Interviewer: The target is mannose-6-phosphate isomerase from Actinomycetes: MRHTCPTMSDNPATASLTAGRADPTDDLFVVERPWGRFEQFVTNEPCTVKIITVQPGHRLSLQTHDRRGEFWRILDGTLRVTVGHDTRTVRSGDSVWIPVRTLHRMESLGDTPVRVLEIAFGDFDEADIVRHDDDYAR

The starting minibinder is: SREDEMRIAVAILARVVRRLVRRRLGGEDAREMRREIEAAVDGAEDDDEAFDRLVDLLERVRERRR

Folding the sequences together gives this model.
């Protein structure tokens, strides 16, 4: 790891968000997107964990986040990933670290869906997404 | 480093899976799953194996709904 990433125990915002929950609701859910879907297993306690599925030939928007870094583990398939100004191909078993405020995108290669486990450190908030390039008019 | 990133990722995923077991499973299922989590963390040959075993457990907890 070539950058400083706060541990879960060092994130006061995550601890505060956890402490603010009174309802022990089930926060496992699925969100459908034009490129595929993601399944979200834990939200902000103290991080957010999802498995993202990207359909062949699709890619996510090129994004940054101000308050969130991400770790990606490729579970299945082959992807082209963008991190900052670097683009490379990764496959099952590879891992990618996305620092805060860093451009990033994943693009599904090959003929089968790809799956990526994402651990996001910091607040997960869809409003914190800045889309810089989006294949879908969203 | 990559080894440090994977060690951190394993610790986080183990915590996530433990939390999901606590919230979604009970009785013998929960005890068995907790044993499997700790076996993955303590018994895997390396952090890549531990991580992959924890992903399998995560998906199994997802499939178990109350």
């Amino acid at each position: 790891m070539r950058h400083t990433c706060p541990t879960m125990s060092d994130n006061p915002a995550t601890a505060s968000l956890t402490a603010g929950r009174a309802d022990p609701t089930d926060d496992l859910f699925v969100v459908e997107r034009p490129w595929g879907r993601f399944e979200q297993f834990v939200t902000n306690e103290p991080c957010t964990v999802k498995i993202i599925t990207v359909q062949p030939g699709h890619r996510l928007s090129l994004q940054t986040h101000d308050r969130r870094g991400e770790f990606w583990r490729i579970l299945d398939g082959t992807l082209r990933v963008t991190v900052g100004h670097d683009t490379r191909t990764v496959r099952s078993g590879d891992s990618v670290w996305i620092p805060v405020r860093t451009l990033h995108r994943m693009e599904s290669l090959g003929d089968t869906p790809v799956r990526v486990l994402e651990i996001a450190f910091g607040d997960f908030d869809e409003a914190d997404i800045v889309r810089h390039d989006d294949d879908y008019a969203r | 480093s990559r080894e440090d990133e994977m060690r951190i990722a394993v610790a986080i995923l183990a915590r996530v899976v433990r939390r999901l077991v606590r919230r979604r499973l009970g009785g013998e299922d929960a005890r068995e799953m907790r044993r499997e989590i700790e076996a993955a963390v303590d018994g895997a040959e390396d952090d890549d194996e531990a991580f992959d075993r924890l992903v399998d457990l995560l998906e199994r907890v997802r499939e178990r709904r109350r």

Designer: All structures and outcomes here are computed predictions, so real binding may differ.

Interviewer: Suppose the first step changes binder Leu13 to Phe. Is poorer binding predicted?

Designer: No, about as good as before. On helix 1, leucine rests against target Leu117. The larger ring also reaches target Ile119, but binder Ile12 loses that contact, so the gain may amount to an exchange. The parent sequence, meaning the best design so far, keeps Leu13.

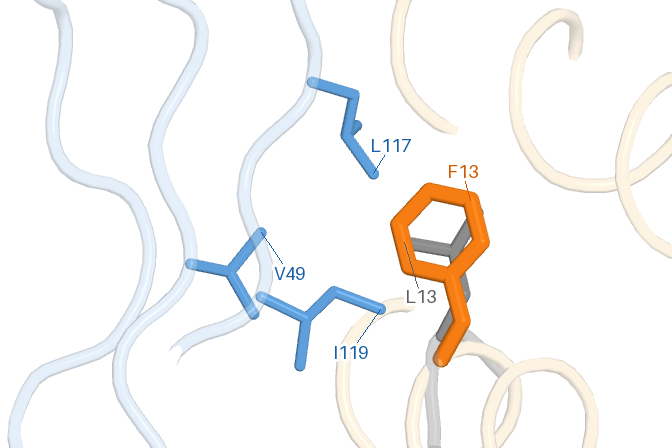
Leu13 to Phe, with the old side chain gray, the new one orange, and target Val49, Leu117 and Ile119 blue. In every panel, a dashed line is a polar contact in that particular model; the text follows the consensus of the predictions, so the two can differ.

Interviewer: Relative to the parent sequence, is the Glu5 to Gln variant predicted to be tighter or looser?

Designer: Neither; predicted affinity is similar, and Glu5 stays. Both side chains lie against target Trp97 from helix 1, although the binder shifts and trades some contacts elsewhere. The negative charge seems dispensable here.

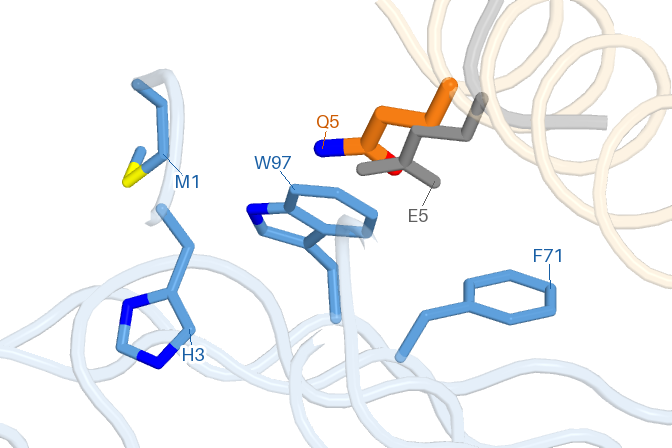
Glu5 to Gln, with target Phe71 and Trp97.

Interviewer: Does Ser1 to Phe make the modelled binder stickier?

Designer: No, about equally sticky in the prediction. Neither residue makes a lasting target contact from the binder's opening loop, so the ring presumably has nothing to grip. Ser1 remains.

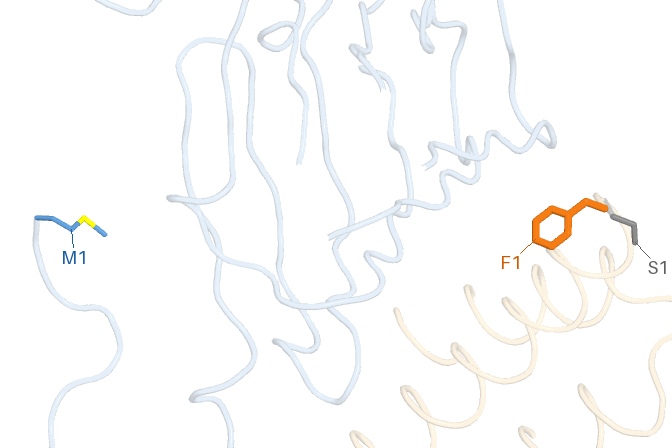
Ser1 to Phe, with target Met1.

Interviewer: Would you expect Phe51 to Gln to give a better or a worse binder?

Designer: A far worse one, by prediction. Phe51, on helix 3, packs against target Phe71 and Arg73, and with glutamine the binder has no reliable placement. A polar amide is probably a poor substitute for that hydrophobic surface. The replacement is dropped.

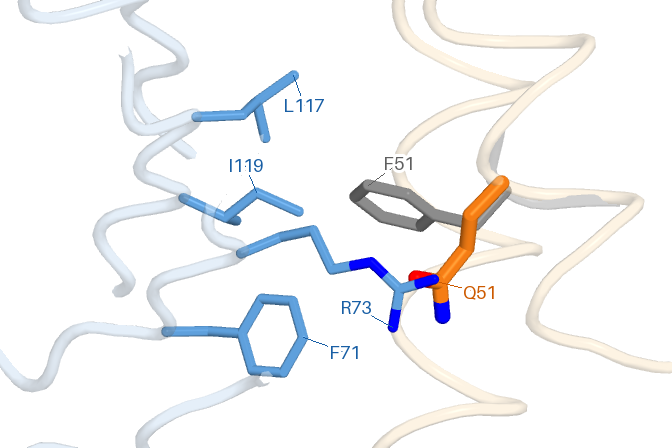
Phe51 to Gln, overlaid on the parent pose, with target Phe71, Arg73, Leu117 and Ile119.

Interviewer: Suppose the binder carries Arg2 to Gln, Ala9 to Arg, Arg15 to Trp and Arg24 to Tyr. Is poorer binding expected?

Designer: Yes, far poorer, with no dependable complex predicted, so none is kept. All four sit on helix 1. In the parent, Arg2 grazes target Ser95, Ala9 meets target Phe71, Arg15 has no steady partner, and Arg24 pairs with target Asp26. A long, charged residue at position 9 could crowd the interface, but this step cannot assign blame.

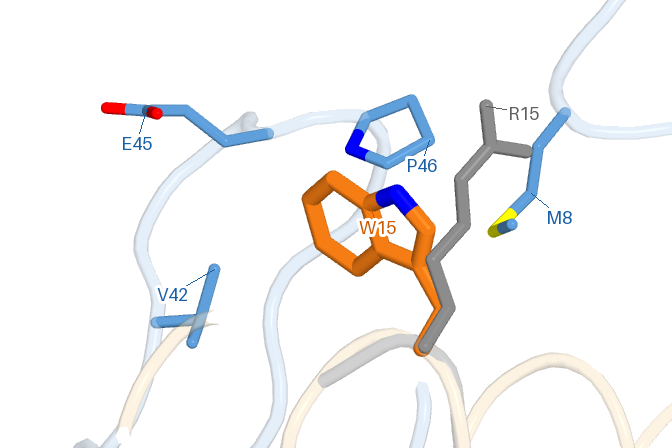
Arg15 to Trp, overlaid on the parent pose, with target Val42, Glu45 and Pro46.

Interviewer: Is the binder with Ile12 to Trp modelled as tighter or looser than its parent?

Designer: Tighter, in the prediction. Isoleucine on helix 1 touches target Ile119 and Phe121. Tryptophan gives up the former, keeps the latter and reaches Pro46 and Cys47 in a target loop. Its broad ring may help by spanning strand and loop, though the binder also moves, bringing its Val55 against target Leu117. Trp12 enters the parent sequence.

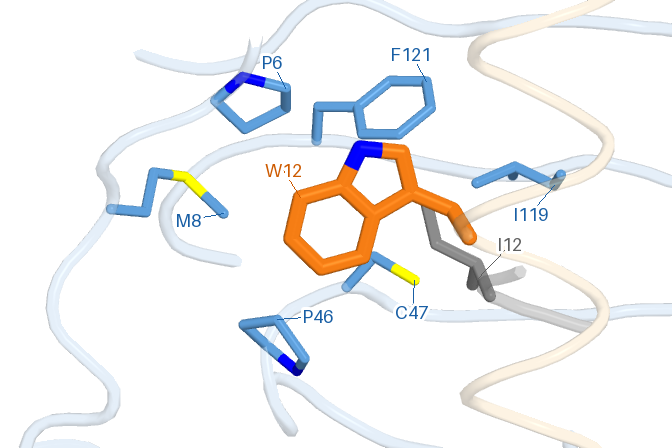
Ile12 to Trp, with target Pro46, Cys47, Ile119 and Phe121.

Interviewer: Does Glu5 to His make the binder stickier in the model?

Designer: Yes, it is predicted to be stickier, and His5 is carried forward. Glutamate in this parent packs against target Trp97 and hydrogen-bonds to it. Histidine loses the hydrogen bond but touches both Trp97 and Phe71 of the target. Since glutamine makes little difference earlier, the benefit plausibly comes from setting a ring against two aromatic residues, more than from removing the charge.

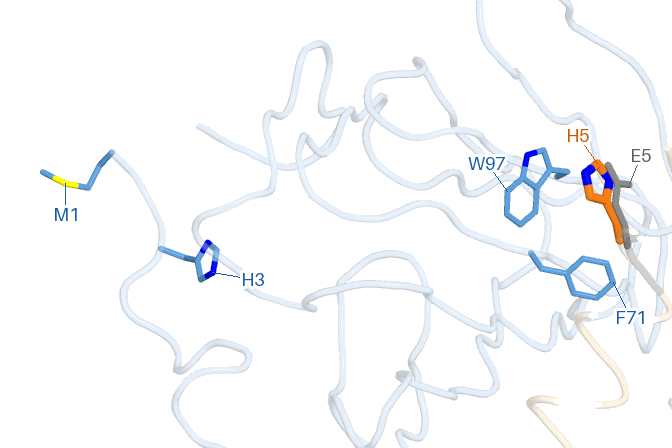
Glu5 to His, with target Phe71 and Trp97.

Interviewer: How do you assess Ala9 to Met, as a better or a worse predicted binder?

Designer: A worse one, so Ala9 stays. Methionine keeps alanine's contact with target Phe71 and adds target Phe121, but its helix 1 neighbours pay. Binder His5, Ile8 and Trp12 lose target Phe71, Phe121 and Cys47, respectively. A small residue here probably lets the whole helix sit close.

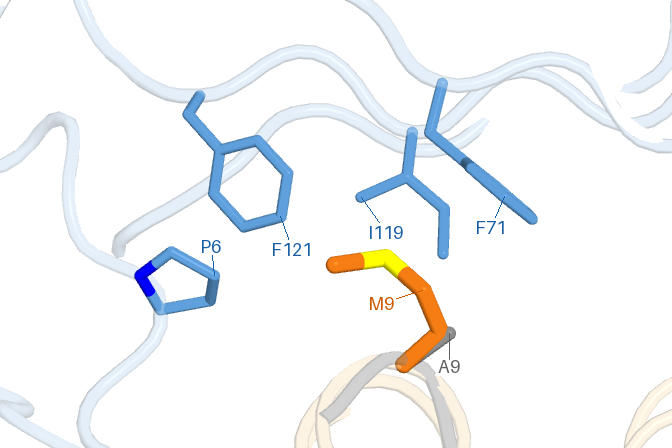
Ala9 to Met, the parent overlaid on the new pose, with target Phe71, Ile119 and Phe121.

Interviewer: Suppose the replacement is Val55 to Ala. Does the binder's predicted affinity suffer?

Designer: No, it is about as good as before. Valine on helix 3 rests on target Leu75 and Leu117, which the shorter alanine only brushes. That packing apparently contributes little. The parent sequence retains Val55.

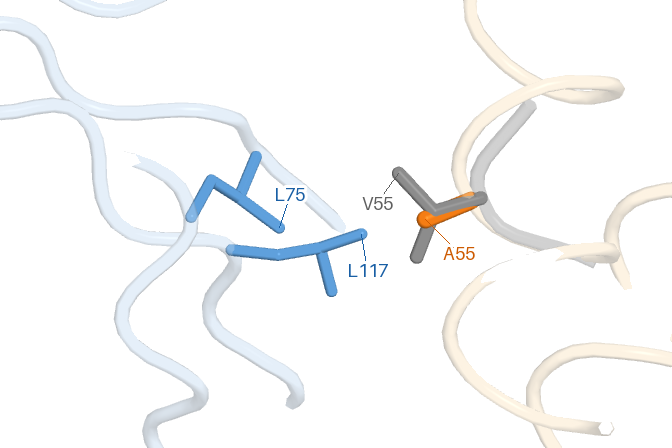
Val55 to Ala, with target Leu75 and Leu117.

Interviewer: Compared with the parent, does binder Ile8 to Arg tighten or loosen predicted binding?

Designer: It loosens it, and Ile8 stays. Isoleucine on helix 1 packs against target Phe121, while arginine hardly meets it. Elsewhere, binder Arg24 gains a salt bridge to target Asp26, and binder Arg62 approaches the similarly charged target Arg115. Lost packing and repulsion may outweigh the new bridge in this parent.

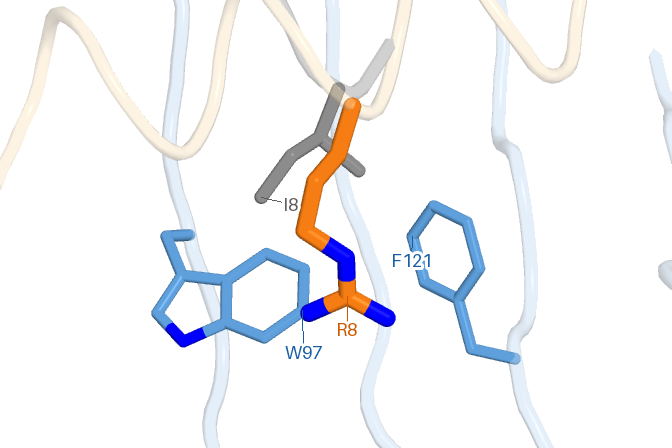
Ile8 to Arg, with target Trp97 and Phe121.

Interviewer: Is Phe51 to Asp expected to make the binder stickier?

Designer: No, far less sticky by prediction, so it is discarded. Phe51 now lies against target Phe71, Arg73, Leu117 and Ile119, whereas the aspartate variant finds no convincing pose. Even with an arginine nearby, burying a charge among those hydrophobic residues is probably costly, which fits the glutamine result.

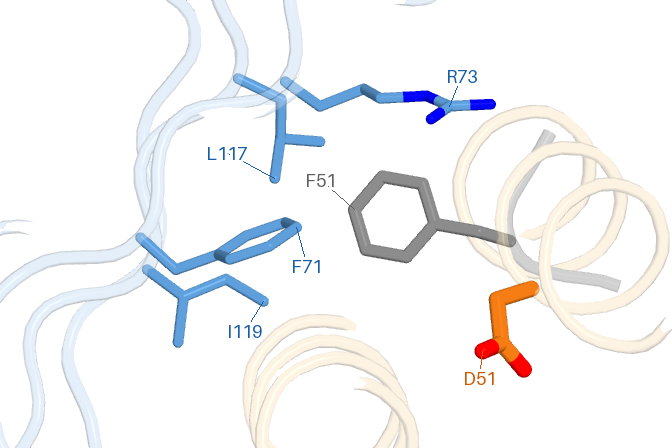
Phe51 to Asp, overlaid on the parent pose, with target Phe71, Arg73, Leu117 and Ile119.

Interviewer: Does Leu58 to Glu turn this into a better or a worse modelled binder?

Designer: A far worse one. Leu58 on helix 3 leans on target Phe41, and with glutamate the predicted placement becomes unreliable. The likely problem is that a carboxylate must shed water to cover an aromatic ring and gets little in return. Leu58 stays.

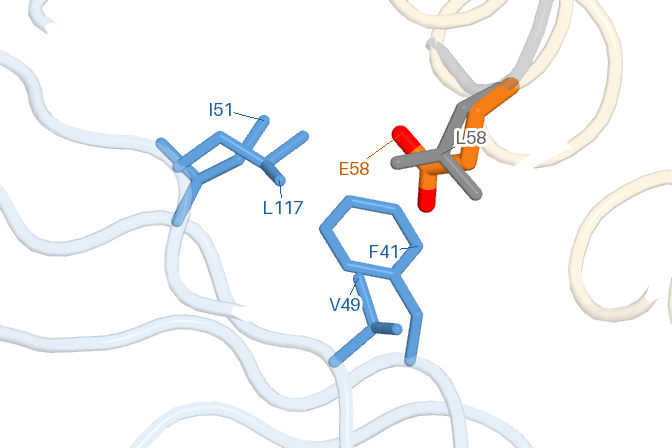
Leu58 to Glu, overlaid on the parent pose, with target Phe41, Val49 and Ile51.

Interviewer: Suppose the binder has Arg23 to Lys. Is the prediction poorer?

Designer: No, about the same. Arginine on helix 1 forms salt bridges with target Asp27 and Glu45. Lysine keeps only the first, while binder Arg24 picks up target Asp26. Either positive residue seems to suit these acidic loops, and Arg23 remains.

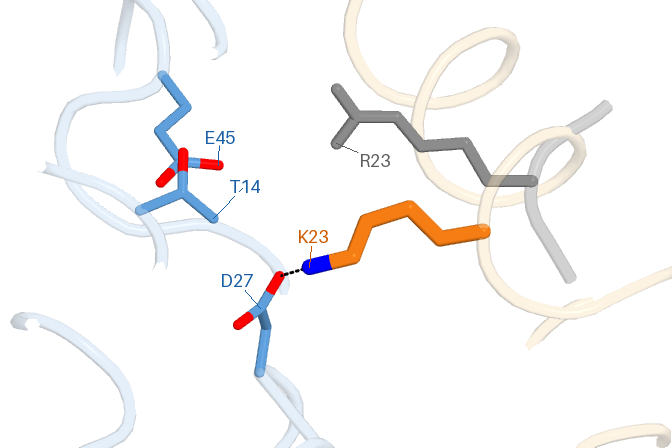
Arg23 to Lys, with target Asp27 and Glu45.

Interviewer: With Met6 to Leu, Ile8 to Arg, Trp12 to Gly and Phe51 to Leu together, is the binder computed to be tighter or looser?

Designer: Tighter, in the prediction, and all four join the parent sequence. On helix 1, Leu6 keeps methionine's contact with target Phe71, and Arg8 packs against target Phe121 as isoleucine does. Gly12 surrenders tryptophan's packing and only skims target Cys47. On helix 3, Leu51 holds target Phe71 and Arg73 but loses target Leu117 and Ile119.

The contacts do not explain the gain, and no single replacement can take credit. Leucine does preserve hydrophobic character at position 51. Arg8, unfavorable alone, may depend on its neighbours or simply be outweighed by the other changes.

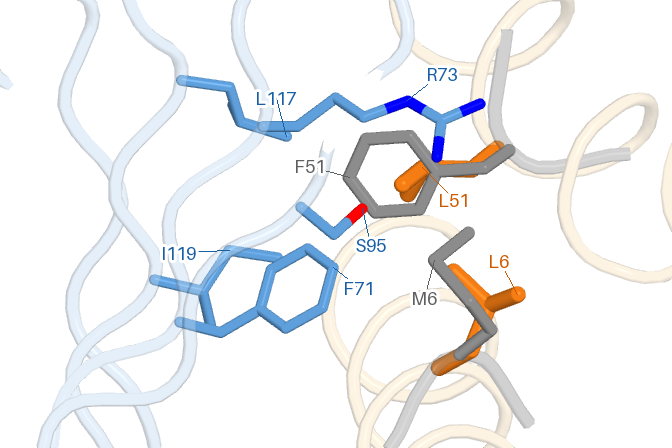
Phe51 to Leu and Met6 to Leu, with target Phe71, Arg73, Leu117 and Ile119.

Interviewer: Does Asp48 to Asn increase the binder's predicted stickiness?

Designer: No, it is about equally sticky, so Asp48 stays. On helix 3, the salt bridge to target Arg73 becomes a hydrogen bond, and the backbone hydrogen bond survives. A neutral polar partner appears sufficient, perhaps because binder Asp52 still pairs with that arginine.

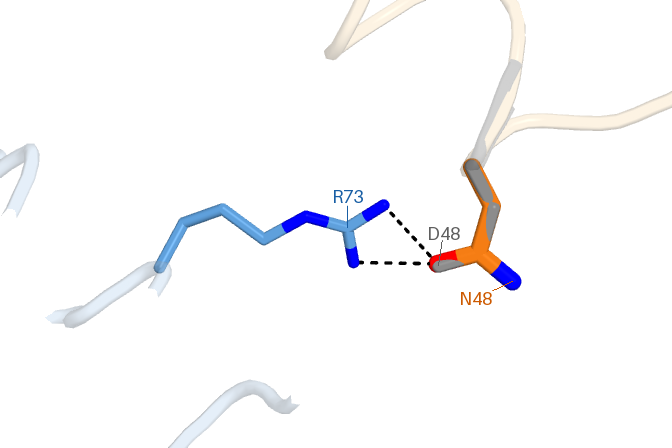
Asp48 to Asn, with target Arg73.

Interviewer: What is your assessment of His5 to Asp, Ala9 to Tyr, Arg24 to Glu and Asp48 to Tyr in the binder?

Designer: A far worse binder is predicted, and none is adopted. The pose moves, with Asp5 leaving target Phe71 and Trp97 for target Phe121. Tyr9 spreads from target Phe71 onto Trp97, Ile119 and Phe121. Glu24 loses a faint contact with target Leu28, and Tyr48 trades the polar bonds to target Arg73 for packing. Bulk at position 9 is a suspect, given the methionine result, but it is not isolated here.

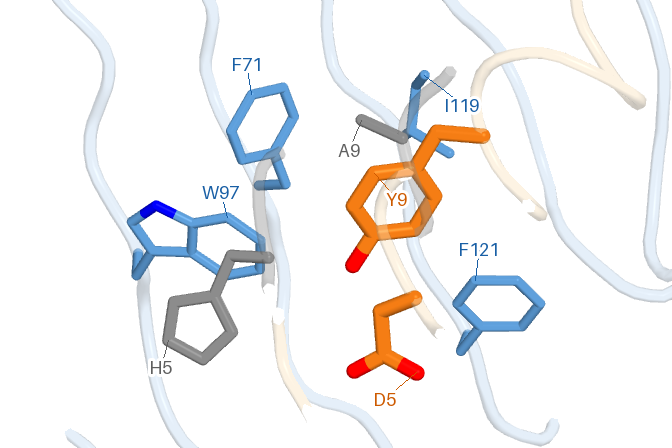
Ala9 to Tyr and His5 to Asp, with target Phe71, Trp97, Ile119 and Phe121.

Interviewer: Suppose the step is Leu51 to Tyr. Would the modelled binder be poorer?

Designer: Yes, far poorer, and Leu51 stays. Tyrosine keeps target Phe71 and Arg73 and adds target Leu117 and Ile119, yet binder Arg19, Val55 and Glu59 lose packing against target Glu45, Leu75 and Ile51, respectively. Phenylalanine is tolerated in earlier parents, so the ring alone is an unlikely cause. The hydroxyl may be costly to bury, or this parent may leave less room.

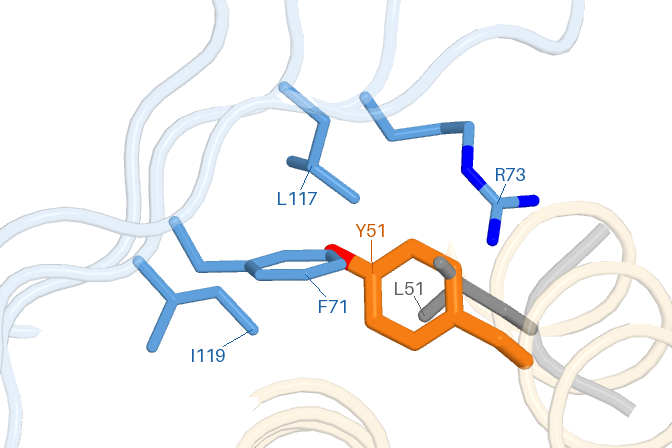
Leu51 to Tyr, with target Phe71, Arg73, Leu117 and Ile119.

Interviewer: Against the parent, is a binder with Arg19 to Lys, Asp52 to Tyr, Leu58 to Tyr and Arg65 to Tyr expected to be tighter or looser?

Designer: Far looser, with no trustworthy pose predicted, so the set is dropped. In the parent, Arg19 on helix 1 pairs with target Glu45. On helix 3, Asp52 pairs with target Arg73, Leu58 meets target Phe41, and Arg65 meets target Leu28. Losing a salt bridge or crowding position 58 could each hurt, but their effects cannot be separated.

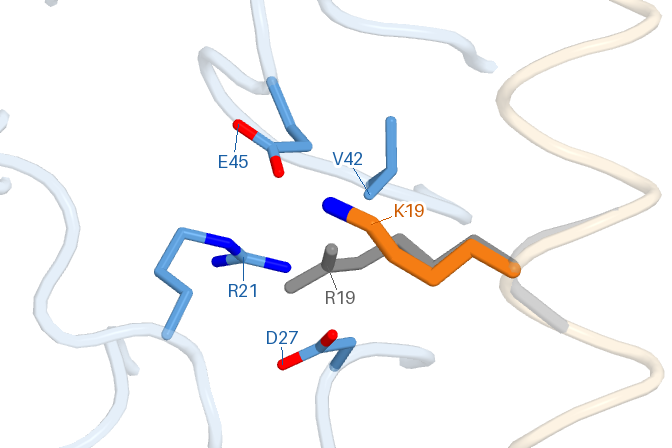
Arg19 to Lys, overlaid on the parent pose, with target Asp27, Val42 and Glu45.

Interviewer: Do Ala30 to Tyr, Glu38 to Asp, Asp48 to Asn and Glu63 to Asp make the modelled binder stickier?

Designer: No, about equally sticky by prediction, leaving the parent sequence unchanged. Positions 30 and 38 on helix 2, and 63 on helix 3, have no stable target contact before or after. Asn48 again hydrogen-bonds to target Arg73, consistent with its neutral result alone.

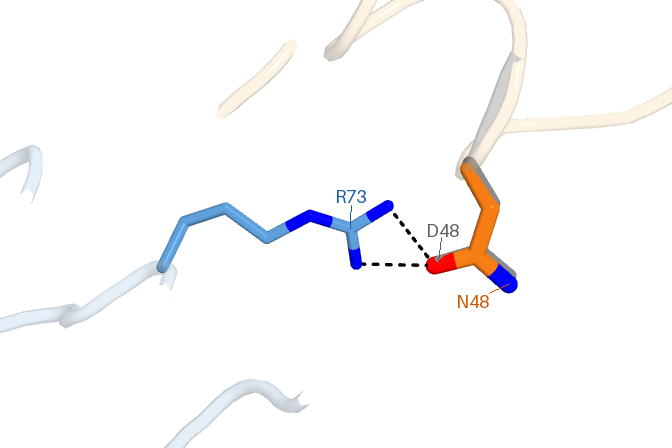
Asp48 to Asn, with target Arg73.

Interviewer: Which design comes out best overall?

Designer: It carries Glu5 to His, Met6 to Leu, Ile8 to Arg, Ile12 to Gly by way of Trp, and Phe51 to Leu. It is predicted to bind far better than the start, with a confidently modelled interface.

Its sequence is: SREDHLRRAVAGLARVVRRLVRRRLGGEDAREMRREIEAAVDGAEDDDEALDRLVDLLERVRERRR

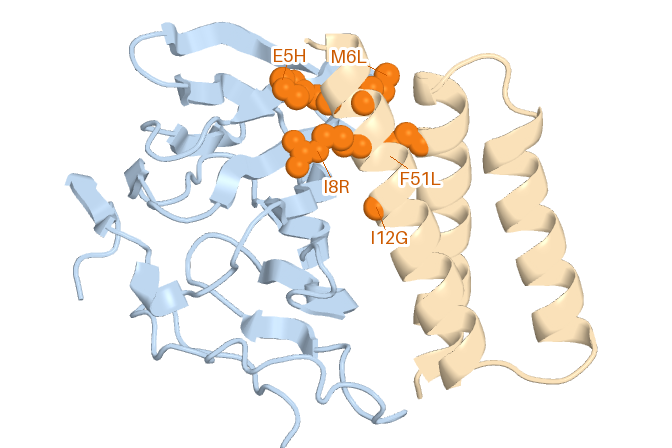
The final complex, with the target pale blue, the binder pale orange, and side chains that differ from the start as orange spheres.

Interviewer: What does this target want from a binder?

Designer: The predictions favor two helices laying hydrophobic side chains across the target's strands. Binder position 51 suits leucine or phenylalanine against target Phe71 and Arg73, and position 58 suits leucine against target Phe41. On helix 1, they favor histidine at 5 beside target Phe71 and Trp97, and a small alanine at 9. Binder Leu6, Leu13, Val16 and Leu20 complete that face. Positions 8 and 12 should be judged with their neighbours, since arginine and glycine succeed there only as part of a group.

Around this core, the favored design pairs binder Arg19, Arg23 and Arg62 with target Glu45, Asp27 and Glu39, binder Asp48 and Asp52 with target Arg73, and binder Glu59 with target Arg115. Lysine at 23 and asparagine at 48 are tolerated, while the changes away from the interface offer no evident gain. The predictions argue against polar or charged groups at 51, a negative charge at 58, and bulk at 9, even when the larger residue touches more of the target.